Shaping a minibinder for an archaeal helix-turn-helix protein

A valine at the end of a helix is the landmark of this site, offering a partner both a nonpolar side chain and a backbone open to hydrogen bonding. It lies beside a patch of isoleucines edged with charged residues. The target is an archaeal helix-turn-helix domain-containing protein, possibly just one domain of it. Every structure and binding effect described here is computed, not measured.

Target sequence: MWLELLQSVIAGNFEETLKETIAKLGMNVKEFSEASGVPEGTLYKIISGKRTNFRISTLKQIIGTVRKLEGYTHKHVIGVVTSRGALDVIGKTFRLNDKEVRIKEYPATTIEEEIIQGIRAEREGVKGLICGPIAANTLEKVVNIPIVSLRFEEGPLTNAIKKLAKKI

Starting binder sequence: MLTAAERLEALQERYKRLPSGDEEGKKAFLRAFKDVLYDLAESGEDEELLSEALREFIEFVRSFQ

Structure prediction before any mutation:
């Protein structure tokens, strides 16, 4: 998207390409003016062809804004195979460096359901999978995406042992 | 065009012919099986066949260790 816009400067169709690019971002000129720091009137003049000579600094603002906004639409999806609603207590979106990661829940209550949900997640294009260790033993051998299995940590395990000890 | 049941039968016959120690053949077999499982799951037409096929698939994966 941003590269095509930059190339349009040389091709001589920048004004039309810019109009199309703003629309593809789901924005109007006012919204893009606010995001880019380029005055709204300047953007209208560029798009209409009334301003044929604009500064390189203005071009950098436009291209930089498109590149930034385009980057936000490149989300990586991670699948989590778990019981329905188990992830309700955490956010579904994480920012990691220059990437935004979205979490998708794949509900399962049996090993068979965990396996088919893992296969479905791969087919739907998730970039990695989180599941329990039992399902991971099978899925690691049959799917081509990275898998991280959830294992007990000392703290939570110790608390569960204490709770159970009160009941026996 | 083969049904899911016919594809599963063909996979069972393919498994009988797999040489012991043929790791690439085992991987190709599992990929084909995975494709049938996915198609069956997305169709939603036969939940009992899907459940039986998944149990069999899991056993096949375990046997390849």
């Amino acid at each position: 998207m941003w590269l095509e816009l930059l190339q349009s400067v040389i091709a001589g169709n920048f004004e039309e390409t810019l109009k199309e690019t703003i629309a593809k971002l789901g924005m109007n000129v006012k919204e893009f003016s606010e995001a880019s720091g380029v005055p709204e009137g300047t953007l209208y003049k560029i798009i209409s062809g009334k301003r044929t000579n604009f500064r390189i600094s203005t071009l950098k603002q436009i291209i930089g804004t498109v590149r930034k906004l385009e980057g936000y639409t490149h989300k990586h999806v991670i699948g989590v195979v778990t019981s329905r609603g188990a992830l309700d207590v955490i956010g579904k979106t994480f920012r990691l460096n220059d990437k935004e990661v979205r979490i998708k829940e794949y509900p399962a209550t049996t090993i068979e359901e965990e396996i088919i949900q893992g296969i479905r997640a791969e087919r739907e294009g998730v970039k990695g999978l989180i599941c329990g260790p039992i399902a991971a033993n099978t899925l690691e051998k049959v799917v081509n995406i990275p898998i991280v299995s959830l294992r007990f940590e000392e703290g939570p395990l110790t608390n569960a042992i204490k709770k159970l000890a009160k009941k026996i | 065009m083969l049904t899911a049941a016919e594809r599963l039968e063909a996979l069972q016959e393919r498994y009988k012919r797999l040489p012991s120690g043929d790791e690439e053949g085992k991987k190709a077999f599992l990929r084909a099986f995975k494709d049938v499982l996915y198609d069956l799951a997305e169709s939603g037409e036969d939940e009992e066949l899907l459940s039986e096929a998944l149990r069999e698939f899991i056993e096949f994966v375990r046997s390849f260790q």

The binder has 65 residues, and all target residues discussed are numbered above 100. The binder's second helix lies against the target's Ile116 and Ile119 and forms salt bridges with Arg120, Glu122 and Arg123. Its third helix runs across Ile111, Glu112 and Ile115 toward Thr138, Lys141 and the landmark, Val142. Each variant is made from, and compared with, the best design so far, called the template.

Problem: What does V61E do in the binder's third helix?

Solution: Predicted affinity decreases sharply. Val61 packs against the target's Thr138, Lys141 and Val142. Glu61 adds a hydrogen bond to Thr138 and a salt bridge to Lys141, but leaves Val142. Elsewhere, binder Leu30 and Lys34 settle against Val142 and Arg31 hydrogen-bonds to Asn144, while Leu54 loses Ile115. The new contacts apparently cannot repay the loss of a compact nonpolar fit.

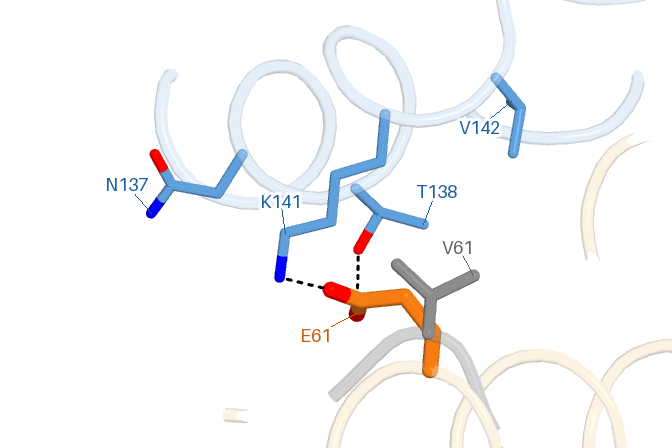
V61E near target Asn137, Thr138, Lys141 and Val142, with the old side chain gray, the new one orange and target residues blue. Here and below, any dashes link polar atoms that lie close in one sampled model; a bond that most other predictions lack is treated as absent in the text.

Problem: How does S51T, earlier in the same helix, fare?

Solution: The modelled interface improves. Ser51 only grazes the target's Glu112, whereas Thr51 packs against it, probably helped by its extra methyl group. Binder Lys34 also gains packing on Val142, although Ile58 loses Glu112. This variant becomes the template.

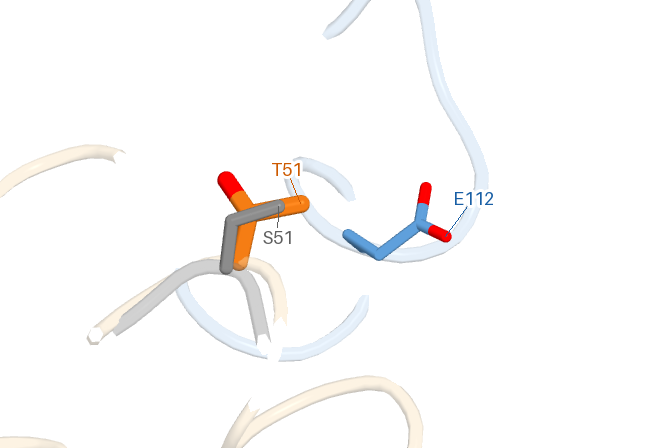
S51T beside target Glu112.

Problem: What follows from L37K/F57A, in the second and third helices?

Solution: The modelled interface deteriorates badly, and the binder has no reliable placement. In the template, Leu37 brushes the target's Ile116 and Ile119, and Phe57 rests on Ile115 and Val142. Putting a charge near isoleucines and removing a large ring could each do harm, and this pair cannot separate the two.

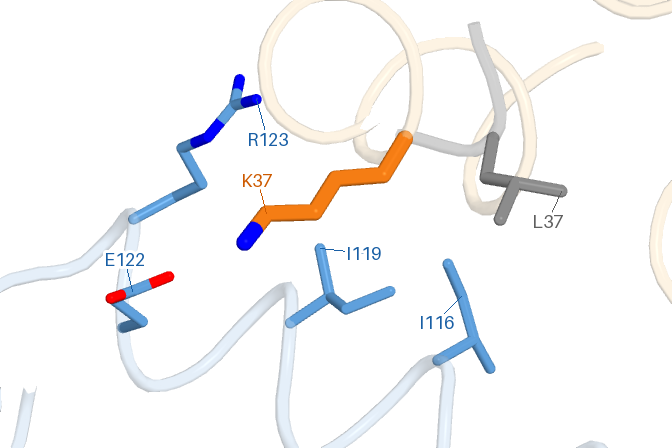
L37K, with the variant laid onto the template's pose, near target Ile116, Ile119, Glu122 and Arg123.

Problem: Does Q65N, at the binder's tail, make a difference?

Solution: Predicted affinity is essentially unchanged. Gln65 has no persistent target contact in this template, and the shorter Asn65 packs against Lys141. A contact from a presumably mobile chain end may be worth little. The template keeps Gln65.

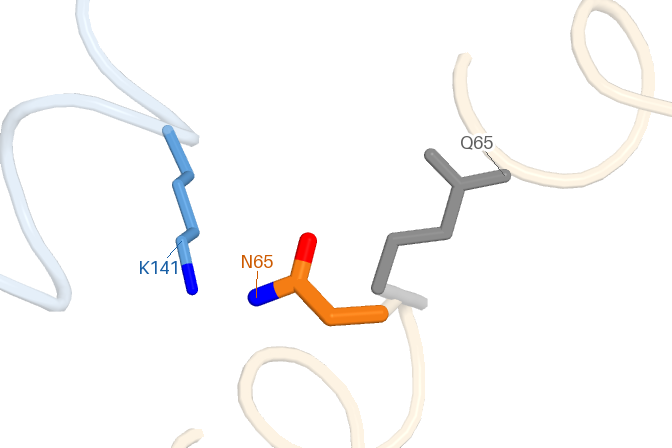
Q65N beside target Lys141.

Problem: What happens with E42K/I58E, in the second and third helices?

Solution: There is a large decrease in predicted affinity, with no dependable binding pose. Template Glu42 forms a salt bridge with the target's Arg120, and Ile58 packs on Ile115. Lysine would face a like charge and glutamate a nonpolar surface, so either mutation could be responsible.

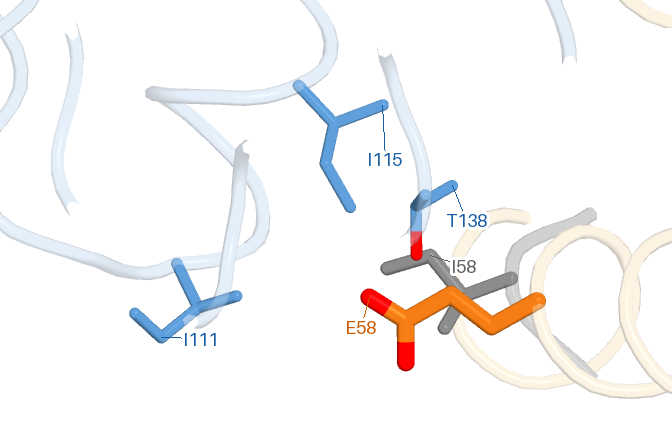
I58E near target Ile111, Ile115 and Thr138.

Problem: What about I58H on its own?

Solution: Predicted affinity decreases. His58 keeps isoleucine's contact with the target's Ile115, adds Ile111 and hydrogen-bonds to Thr138. These contacts do not explain the decline, though shielding a polar ring from water may cost more than the hydrogen bond returns.

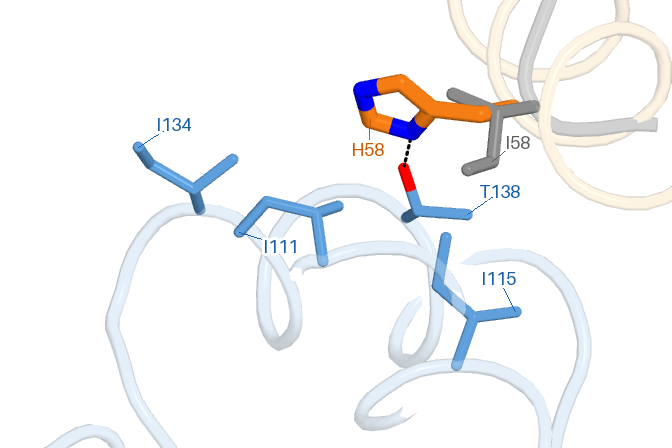
I58H among target Ile111, Ile115, Ile134 and Thr138.

Problem: How does the neighboring position respond to F57R?

Solution: The modelled interface deteriorates severely, leaving the binder's position uncertain. Phe57 spans the target's Ile115 and Val142. Arginine is also large, but its charged tip needs water or polar partners, which these nonpolar side chains cannot supply.

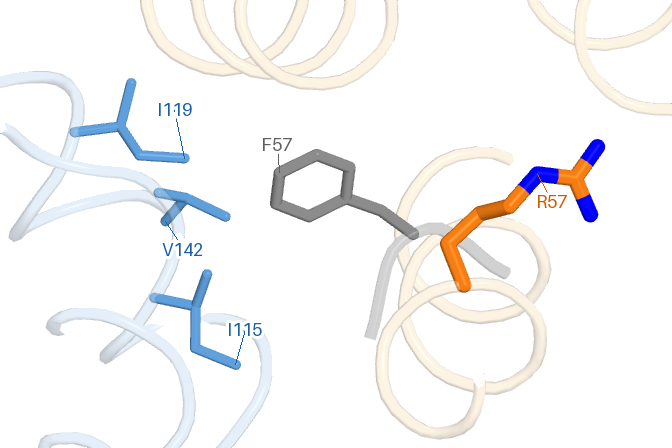
F57R near target Ile115, Ile119 and Val142.

Problem: What is the effect of V61Q?

Solution: Predicted affinity decreases steeply, and no convincing pose emerges. Valine's fit against the target's Thr138, Lys141 and Val142 gives way to a longer, polar side chain. Since glutamine is neutral, charge alone is unlikely to explain the earlier result with glutamate.

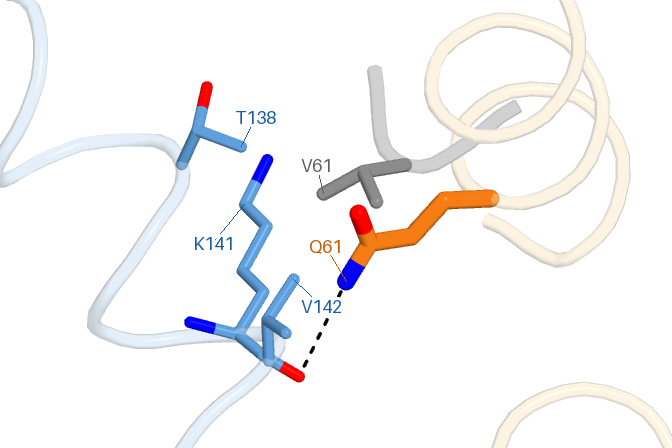
V61Q near target Thr138, Lys141 and Val142.

Problem: How does Y38V/Q65D, in the second helix and tail, compare?

Solution: The modelled interface deteriorates greatly. Val38 retains tyrosine's packing on the target's Arg120 and Arg123 and adds Ile119, while Asp65 forms a salt bridge with Lys141. Binder Asp39 and Glu42 gain salt bridges to Arg123, but Glu42 also nears the like-charged Glu124. Meanwhile Lys34 loses its packing on Val142, Ala41 on Ile116 and Leu54 on Ile115. That lost packing may outweigh the new charge pairs, although neither mutation can be singled out.

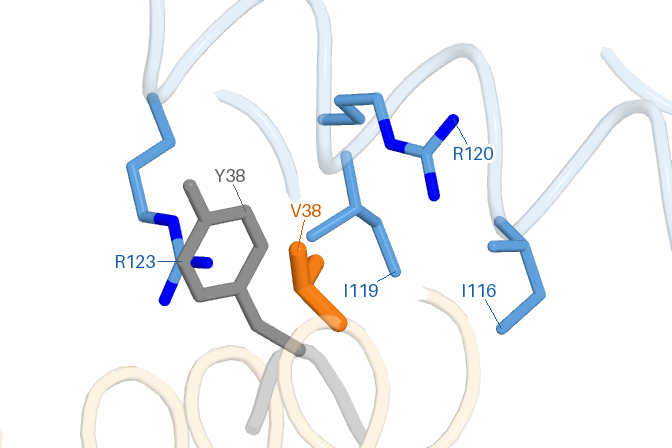
Y38V near target Ile116, Ile119, Arg120 and Arg123.

Problem: What does E42L do in the second helix?

Solution: Predicted affinity decreases. Glu42 pairs with the target's Arg120, whereas Leu42 finds no lasting partner. With no other contact changing, the missing salt bridge is the likely cause.

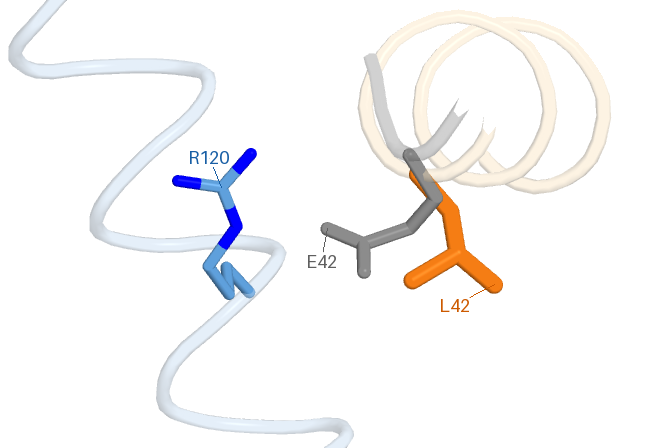
E42L beside target Arg120.

Problem: How does L30Y, earlier in that helix, turn out?

Solution: The modelled interface holds about level. Leu30 makes only glancing contact with the target's Val142, and Tyr30 packs against it. There is evidently room for a ring, but the added contact brings no clear benefit. The template keeps Leu30.

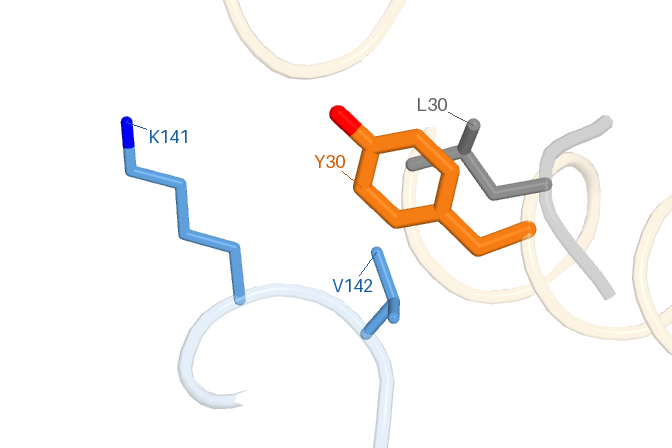
L30Y near target Lys141 and Val142.

Problem: What comes of L54M in the third helix?

Solution: A steep decrease in predicted affinity follows, and the binder cannot be placed with confidence. Leu54 nestles against the target's Glu112, Ile115 and Ile116. Methionine is nonpolar and similar in size, but unbranched and more flexible, which suggests that shape matters here as well as hydrophobicity.

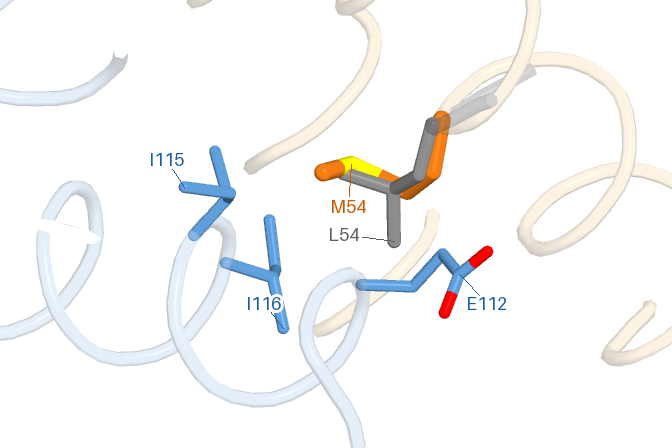
L54M among target Glu112, Ile115 and Ile116.

Problem: What happens with K34F in the second helix?

Solution: The modelled interface deteriorates drastically, with no trustworthy pose. Lys34 packs on the target's Ile119 and Val142, forms a salt bridge with Glu122 and hydrogen-bonds to the Val142 backbone. Phenylalanine might supply packing, but its ring can make neither polar interaction.

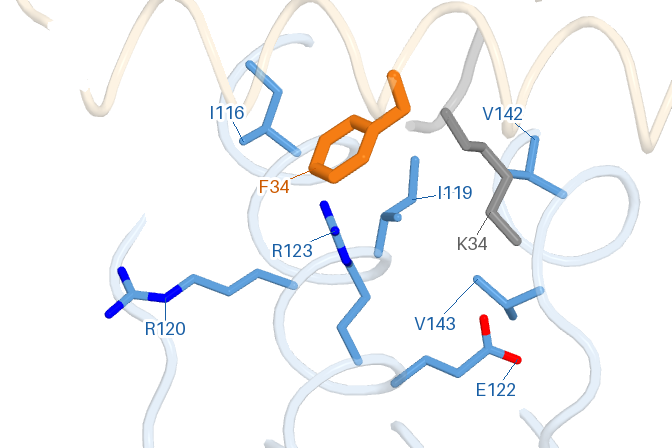
K34F near target Ile116, Ile119, Arg120, Glu122, Arg123, Val142 and Val143.

Problem: How does D35K/E42K, both in the second helix, fare?

Solution: Predicted affinity decreases by a wide margin. The template's salt bridges to the target's Arg123 and Arg120 disappear. Lys35 sits near the like-charged Arg123, Lys42 scarcely reaches Arg120, and binder Lys34 stops packing on Val142. Trading attraction for repulsion is a plausible cause, though each mutation's share is unknown.

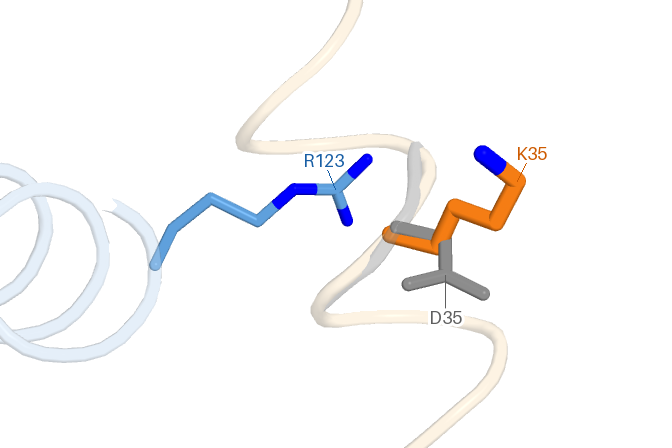
D35K beside target Arg123.

Problem: What does F57Y do in the third helix?

Solution: The modelled interface deteriorates heavily, and the pose becomes unreliable. Tyrosine adds only a hydroxyl to the ring that lies on the target's Ile115 and Val142. That group may lack room or a hydrogen-bond partner. Together with the arginine result, this suggests a position intolerant of polar groups.

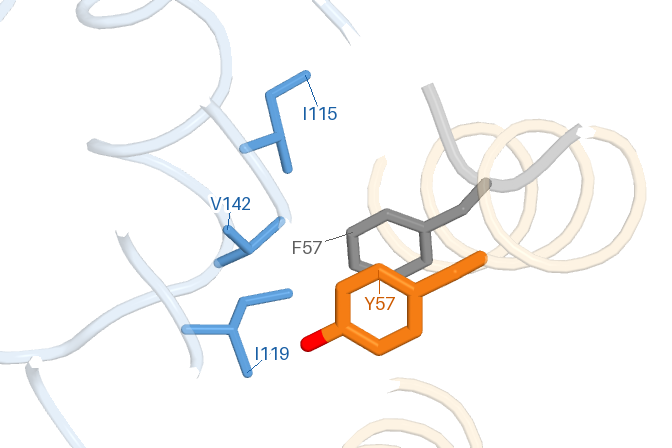
F57Y near target Ile115, Ile119 and Val142.

Problem: What is the outcome of L37M/V61L, in the second and third helices?

Solution: Predicted affinity decreases markedly. Met37, like leucine, only skims the target's Ile116 and Ile119. Leu61 makes just light contact with Thr138, Lys141 and Val142, where valine packs closely. The visible change is at position 61, hinting that a larger side chain fits poorly, but Met37 may contribute too.

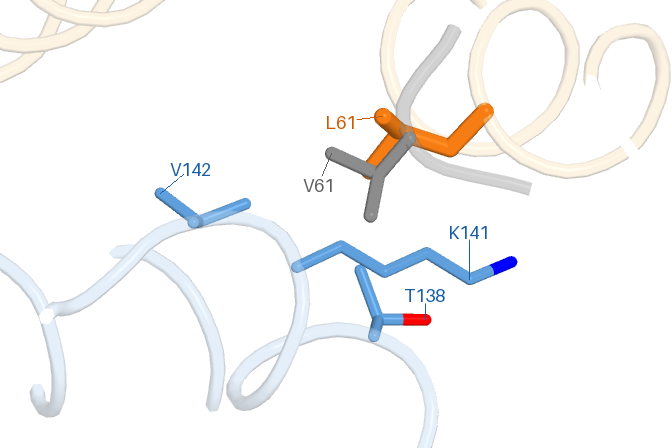
V61L, with the old binder laid onto the new pose, near target Thr138, Lys141 and Val142.

Problem: And E42Q/V61Y, in the same two helices?

Solution: The modelled interface deteriorates sharply, and no credible pose is found. Glutamine lacks the charge with which Glu42 pairs with the target's Arg120, and tyrosine is far bulkier than the valine lying against Thr138, Lys141 and Val142. Both positions have proved sensitive to single mutations, so both may matter here.

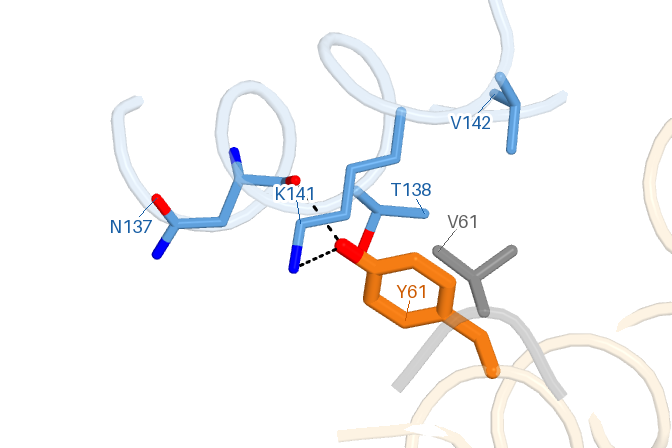
V61Y near target Asn137, Thr138, Lys141 and Val142.

Problem: What does L18I/L30I do, in a loop and the second helix?

Solution: Predicted affinity increases, and this variant becomes the template. Ile30 packs on the target's Val142, which Leu30 only brushes. Position 18 has no stable target contact with either residue. Because Tyr30 also reaches Val142 without benefit, contact alone is not the explanation. Isoleucine's shape may suit the spot, or Ile18 may act through the binder's fold, but neither mutation is tested alone.

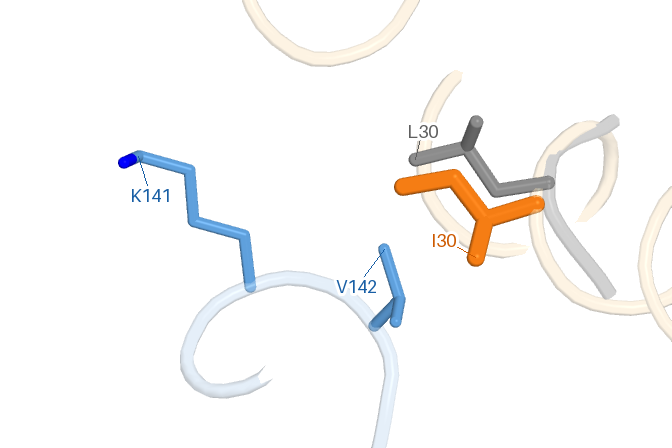
L30I near target Lys141 and Val142.

This design is the best overall. It carries L18I/L30I/S51T, and its modelled interface is confidently placed and greatly improved over the starting one.

Final binder sequence: MLTAAERLEALQERYKRIPSGDEEGKKAFIRAFKDVLYDLAESGEDEELLTEALREFIEFVRSFQ

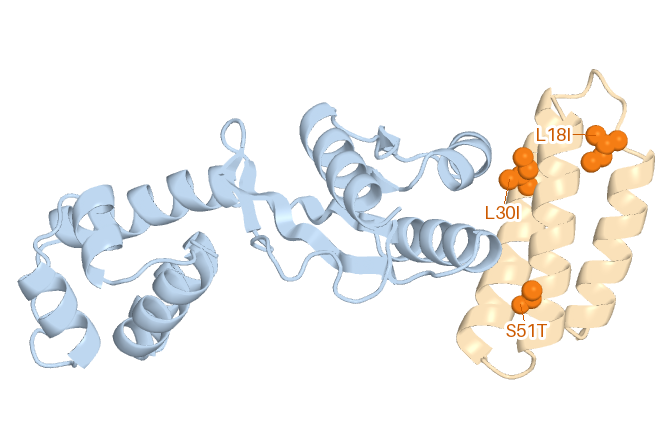
The final complex, with the target pale blue, the binder pale orange and side chains that differ from the start as orange spheres.

For this target, the predictions favor closely fitted nonpolar side chains over Ile111, Ile115, Ile116 and Val142. On the binder, that means branched leucine at 54, phenylalanine at 57, isoleucine at 58 and compact valine at 61. Around them, the predictions favor lysine at 34 to engage Glu122 and the Val142 backbone, and glutamate at 42 to meet Arg120. Asp35 and Tyr38 also face the target's arginines and are worth keeping, though they are only mutated in pairs. At the edges, threonine at 51 is favored against Glu112, and isoleucine at 30 against Val142 in combination with Ile18.

The predictions disfavor polar or charged groups at binder positions 57, 58 and 61, even where they gain hydrogen bonds or salt bridges. They also argue against methionine at 54, phenylalanine at 34, added bulk at 61 and positive charges facing Arg120 and Arg123.